Target: DNA/RNA-binding protein Alba-like domain-containing protein, from Lamiales.

Target sequence: MTMAMASSSPASPIKQTNNNDNIKKNRIQVSNTKKPLFFYVNLAKRYLQQHKEIELSALGMAITTVVTIAEILKNNGFVTEKSIVTSTVGMKDVAKGRVIHKARIEIVLEKSEKFDSLIAATANGKVEKK

Starting nanobody, numbered sequentially along the chain: QVQLQESGGGSVQAGGSLRLSCVASGSIGSLEFGDWYRQAPGKQRELVAGISSDGSTNYGDFVKGRFTISRDNAKNTVYLQMDSLKPEDTAVYYCAAIIRDSRGRFYEYWGHGTQVTVSS

Folding the sequences together gives this model.
Amino acid sequence: MTMAMASSSPASPIKQTNNNDNIKKNRIQVSNTKKPLFFYVNLAKRYLQQHKEIELSALGMAITTVVTIAEILKNNGFVTEKSIVTSTVGMKDVAKGRVIHKARIEIVLEKSEKFDSLIAATANGKVEKK
Amino acid sequence: QVQLQESGGGSVQAGGSLRLSCVASGSIGSLEFGDWYRQAPGKQRELVAGISSDGSTNYGDFVKGRFTISRDNAKNTVYLQMDSLKPEDTAVYYCAAIIRDSRGRFYEYWGHGTQVTVSS
Repeated sequence: MTMAMASSSPASPIKQTNNNDNIKKNRIQVSNTKKPLFFYVNLAKRYLQQHKEIELSALGMAITTVVTIAEILKNNGFVTEKSIVTSTVGMKDVAKGRVIHKARIEIVLEKSEKFDSLIAATANGKVEKK
Repeated sequence: QVQLQESGGGSVQAGGSLRLSCVASGSIGSLEFGDWYRQAPGKQRELVAGISSDGSTNYGDFVKGRFTISRDNAKNTVYLQMDSLKPEDTAVYYCAAIIRDSRGRFYEYWGHGTQVTVSS
């Protein structure tokens, strides 16, 4: 629940659904170049400790990174894949003042039943097993 | 499967150096990314250094140029050269890697850690 609340919200409820809705709180936008892969893998695990599912999203060349993050988490047993949605979006190319189109992917991953035990094994410094 | 084995830890006086090695063995196609983490008693595990498949590196803020990560792809090994060691570097150091196995699937593996102790 956050800023979006320019609002003075009362009983709302609601929901607030406004902006920093639950979806945004469990969404990770992966950028092409600024963070190493392990950063995102660790961030996803932290979000899954607080949420039953997370959404990973990326544009353009960062799509490869998102797919790799999802594969690591699935192969190690942390998550199951709930959905994958692909699309294209228009973006303004600031340098040329025109619209360019980029591919987009959104992957929803759900915490597996083994998630908590796998996280605990890593925290104890033991070698991970499959 | 794949195993990561750390070596090179031990005790050293402040100002000294140690070189840690992490060897990945088993059904490995390629070692894509390698990281070193450390954890002192009562503290959270923190990133020390990482190296990507293209050779790009990153370091935790506390490193301040004292440590250097490198890799030898032919040996599936990641190294951490630690110079100018301080007592606050005392911790268990863990290797972690993202590995593509011989069938092309990506996995994350962790080693069991090697103790580094730096005395005053």

All structures and binding outcomes here come from prediction, not measurement.

## Step 1: Y107R

With Y107R, the binder may well bind the target far less avidly. In the starting design, Y107 in CDR3 packs against target N75; with arginine, the model finds no convincing pose. A flexible, charged chain may be a poor substitute for a ring resting against an amide. The starting design remains the incumbent.

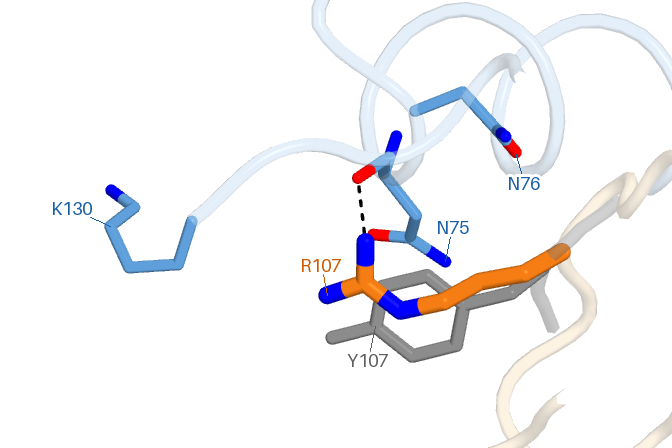
Y107R near target N75 and N76, with the old side chain gray, the new one orange and target residues blue. Only one of the repeated predictions is pictured each time, with dashes for its possible hydrogen bonds; only those that persist from model to model count as bonds in the text.

## Step 2: E108Y

Under E108Y, predicted affinity moves sharply downward. E108 in CDR3 packs on target F38, forms a salt bridge with K45 and hydrogen-bonds through its backbone to N76. The variant has no reliable pose. Tyrosine gives up the charge pairing and adds bulk, either of which could be responsible. The change is dropped.

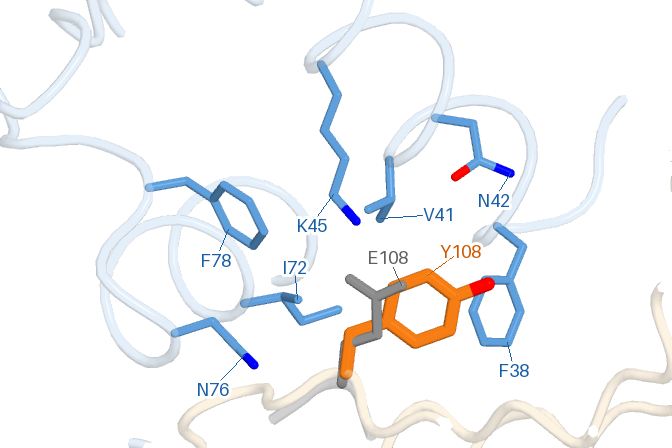
E108Y, overlaid on the earlier pose, with target F38, K45 and N76.

## Step 3: F106K

The F106K variant's affinity is estimated to be far lower than the incumbent's. F106 in CDR3 lies against target T68 and I72, and its backbone hydrogen-bonds to N75. No dependable complex emerges with lysine, probably because a narrow, charged side chain covers this largely nonpolar helical surface poorly. F106 stays.

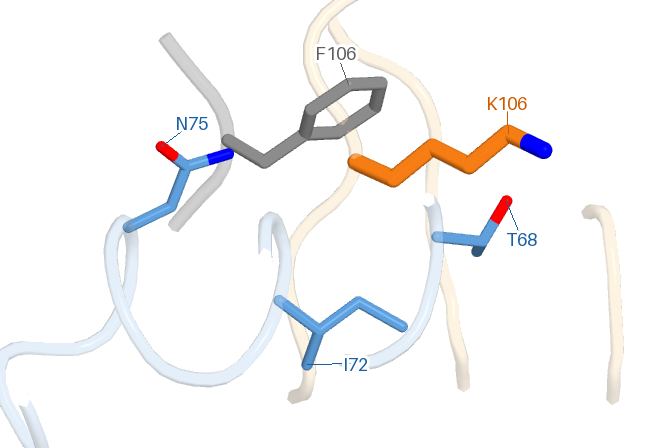
F106K with target T68, I72 and N75.

## Step 4: A96T and F106W

Per the model, A96T with F106W probably lowers affinity a great deal. Both positions are in CDR3, where A96 packs on target F38 and F106 on T68 and I72. Each side chain grows, and the binder can no longer be placed with confidence. This step alone cannot separate the changes, and neither is kept.

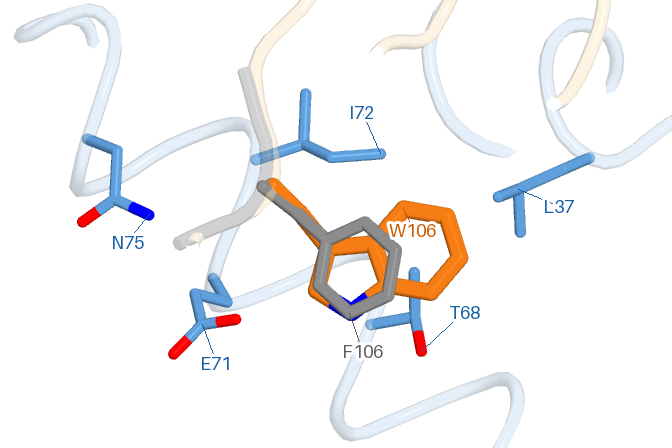
F106W with target L37, T68, I72 and N75.

## Step 5: N58Y and F106W

Under N58Y with F106W, the modelled interaction is strongly favoured. In CDR2, N58 only grazes target P36, whereas Y58 packs against it, as aromatic rings often do with proline. W106 retains the contacts with target T68, I72 and N75, and its larger ring also reaches L37. Binder F33 now packs on P36 too.

Either change could supply the gain. Since tryptophan is accommodated here, A96T becomes the likelier culprit in step 4. This variant is the new incumbent.

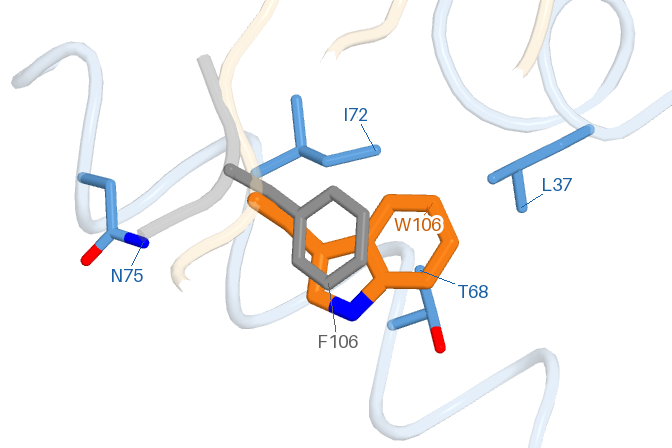
F106W with target L37, T68, I72 and N75.

## Step 6: I98L and R105Y

I98L with R105Y yields a binder expected to grip the target far less firmly. In the incumbent's CDR3, I98 packs among target L37, F38 and I72, while R105 forms a salt bridge with E71. The variant lacks a credible pose. Leucine's different branching may spoil the fit, the lost charge pair may matter, or both. The incumbent stands.

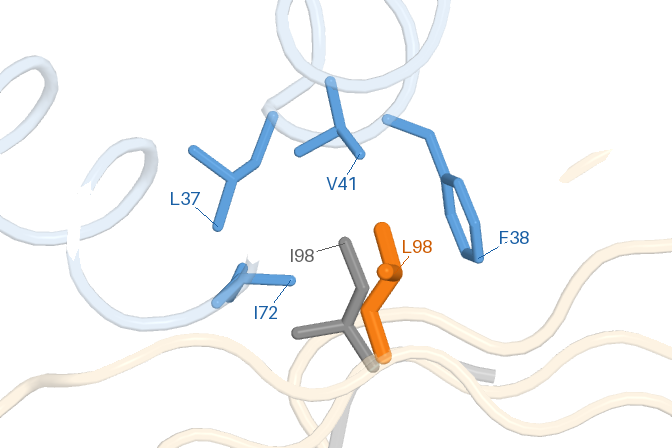
I98L, overlaid on the earlier pose, with target L37, F38 and I72.

## Step 7: A96D and A97L

With A96D and A97L, the binder may well bind much more weakly. A96 packs on target F38, which its CDR3 neighbour A97 only brushes. The model settles on no clear binding mode. Pressing a carboxylate against the ring is a plausible cost, and would fit the suspicion that position 96 needs to be small and nonpolar, but leucine's part is untested at this point. Both are discarded.

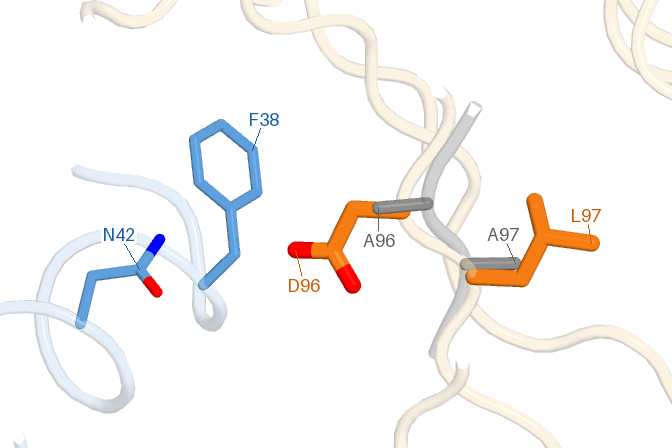
A96D and A97L with target F38 and N42.

## Step 8: Y107I

Under Y107I, computed affinity falls steeply. Binder Y107 rests on target N75, and isoleucine, like arginine earlier, leaves no trustworthy pose. Hydrophobicity alone seems insufficient; tyrosine's flat shape or its hydroxyl may be needed. Y107 stays.

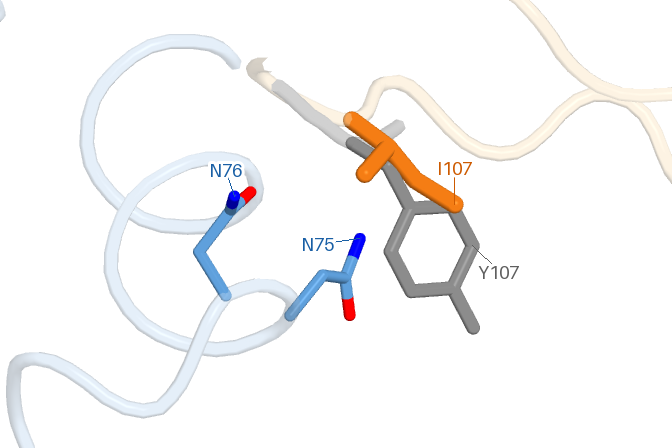
Y107I with target N75 and N76.

## Step 9: F33L and Y58D

Affinity with F33L and Y58D is estimated to be lower than the incumbent's. F33 in CDR1 packs on target P36, L37 and F38; leucine keeps L37 and F38 but loses P36. D58 also makes only glancing contact with the proline that Y58 covered. Meanwhile, binder W106 loses target I72 and binder E108 picks it up. Thinner packing around P36 may contribute, though neither change is isolated. The pair is not kept.

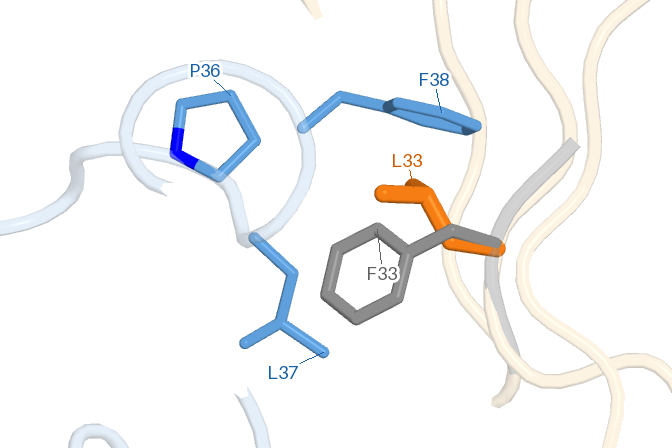
F33L with target P36, L37 and F38.

## Step 10: E108D

Per the model, E108D probably weakens binding severely. Aspartate keeps the negative charge, yet no well-defined pose survives. Being a methylene shorter, it may be unable to reach target K45 while also packing on F38 and holding the backbone bond to N76. Length appears to matter as well as charge, and E108 stays.

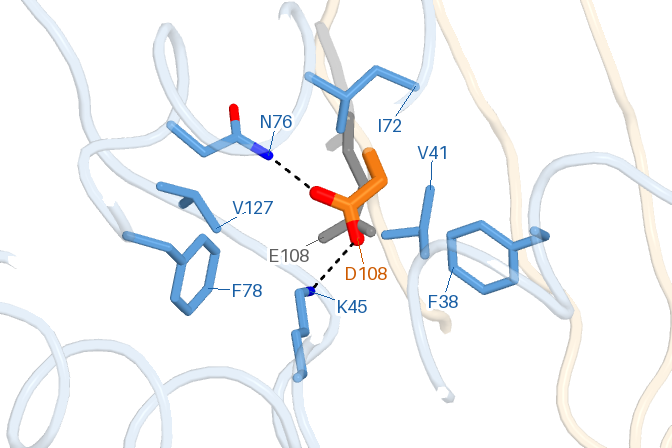
E108D with target F38, K45 and N76.

## Step 11: D35S and Y107F

Under D35S with Y107F, the predicted interaction is strongly disfavoured. D35 in CDR1 packs on target F38, and Y107 on N75, but neither replacement holds a consistent target contact. The pose shifts, and binder F33, A96 and W110 lose their packing on target L37, F38 and T122, respectively. The old contacts do not reveal whether the smaller residue at 35 or the missing hydroxyl at 107 is responsible. The incumbent is unchanged.

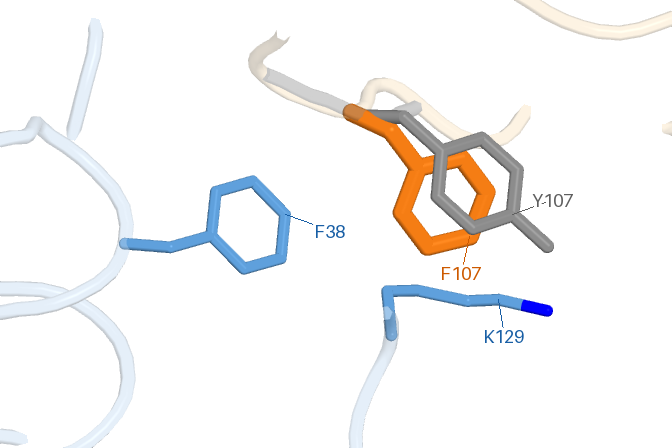
Y107F, with the old binder overlaid on the new pose, and target F38 and K129.

## Step 12: E108Y

E108Y, now in the design carrying Y58 and W106, yields a binder predicted to grip far less firmly. As in step 2, replacing the glutamate that contacts target F38, K45 and N76 leaves no reliable pose. The improved interface apparently cannot compensate, so E108 is retained.

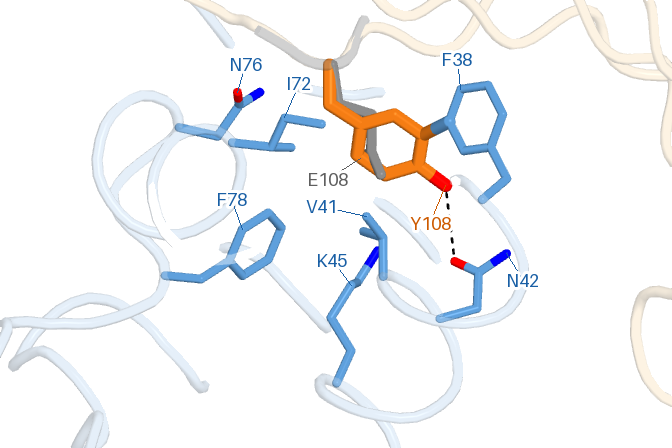
E108Y with target F38, K45 and N76.

## Step 13: F33Q

With F33Q, the binder may well bind the target more avidly. F33 packs on target P36, L37 and F38. Glutamine keeps the packing on F38 and forms hydrogen bonds to the backbone of L37 and F38, while binder E108 gains contact with target I72.

These target residues begin a helix, where backbone NH groups often lack partners. An amide can plausibly satisfy them, which neither phenylalanine nor leucine can do. F33Q joins the incumbent.

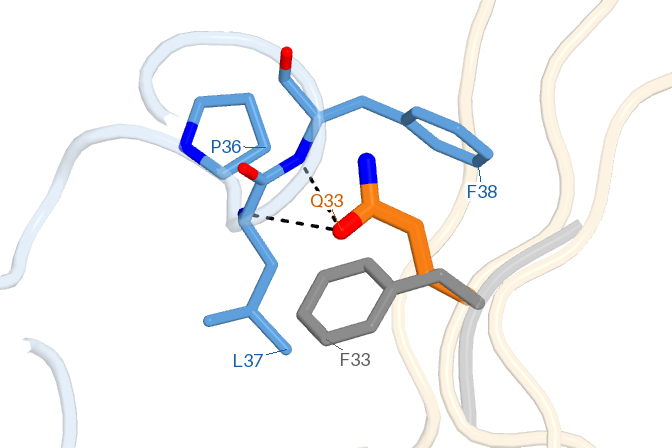
F33Q with target P36, L37 and F38.

## Step 14: Y58A and I98D

Under Y58A with I98D, modelled affinity moves far downward. Alanine removes the ring that lies on target P36, and aspartate puts a charge where I98 meets target L37, F38 and I72. No convincing complex results. Burying a carboxylate in that hydrophobic cluster looks the larger penalty, although the changes are not separated. Neither is carried forward.

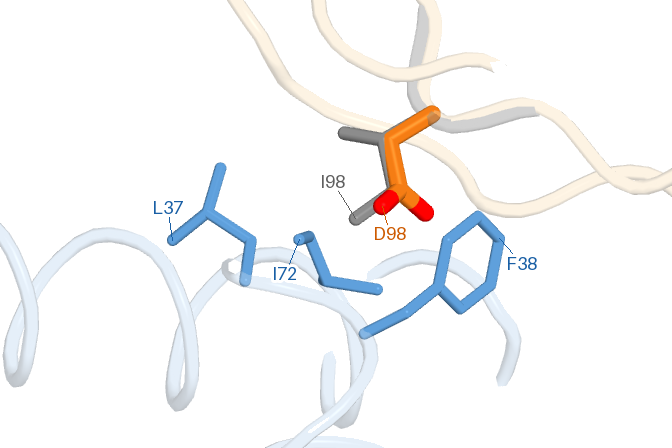
I98D, overlaid on the earlier pose, with target L37, F38 and I72.

## Step 15: Y58S

The Y58S variant's affinity is estimated to be close to the incumbent's. Serine gives up the packing on target P36 and makes no lasting contact, while binder W106 gains packing on target L37 and E71. The ring at 58 thus seems dispensable, at least alongside Q33. That points, indirectly, to F106W for the gain in step 5 and I98D for the loss in step 14. With no clear improvement, Y58 stays.

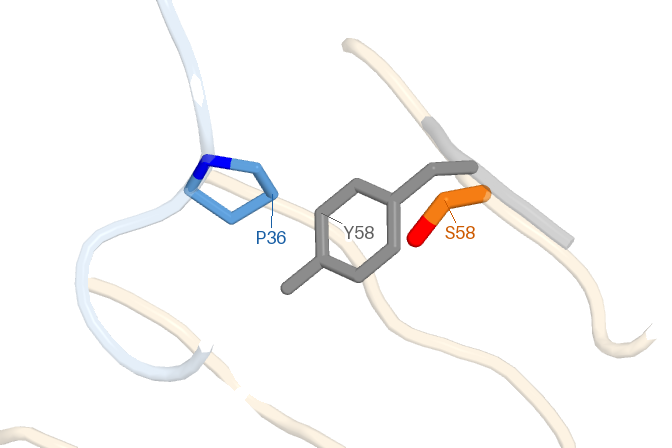
Y58S with target P36.

## Step 16: A97L

Per the model, A97L probably leaves affinity about the same. Leucine, like alanine, only skims target F38, and binder W106 again picks up target L37 and E71. This tolerance suggests that A96D drove the loss in step 7, though the background now differs. The incumbent keeps A97.

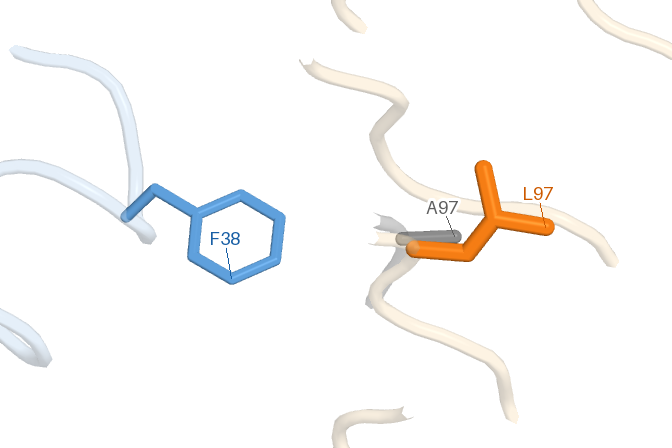
A97L with target F38.

## The final design

The best design is the incumbent from step 13, carrying F33Q, N58Y and F106W. It has a confidently modelled interface and is predicted to bind far better than the starting nanobody.

Final sequence: QVQLQESGGGSVQAGGSLRLSCVASGSIGSLEQGDWYRQAPGKQRELVAGISSDGSTYYGDFVKGRFTISRDNAKNTVYLQMDSLKPEDTAVYYCAAIIRDSRGRWYEYWGHGTQVTVSS

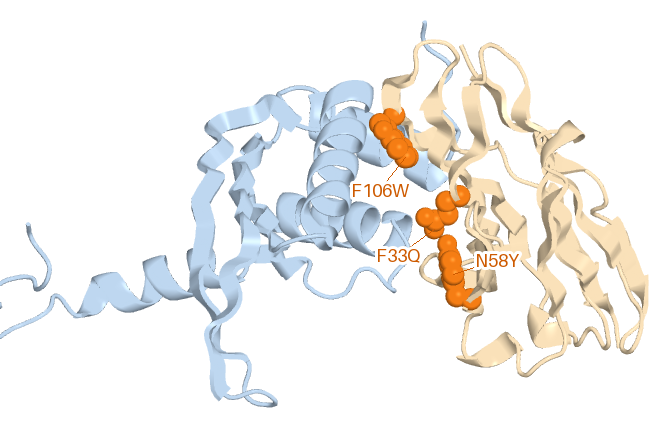
The whole final complex, target pale blue and binder pale orange, with side chains that differ from the start as orange spheres.

## What this target wants

The predictions favour a close fit around the target's hydrophobic L37, F38 and I72. Binder I98 contacts each, while D35 and the small A96 lie against F38. They also favour a large aromatic at binder position 106, preferably tryptophan, over target T68 and I72, and glutamine at 33 to hydrogen-bond with the backbone of L37 and F38.

Beside this patch, the favoured residues are glutamate at binder 108, long enough to reach target K45, and tyrosine at 107 against N75 and N76. Binder R105 hydrogen-bonds to target N75 in the final model. In the framework, Y37 hydrogen-bonds to target N42, R45 to the backbone of T122 and A123, and W110 packs on T122, though these positions are never varied. Binder positions 58 and 97 appear more forgiving.

The predictions argue against lysine at 106, arginine or isoleucine at 107, and aspartate or tyrosine at 108. On the weaker evidence of paired changes, they also disfavour larger or charged residues at 96, a charge at 98, and casual replacement of D35, I98 or R105.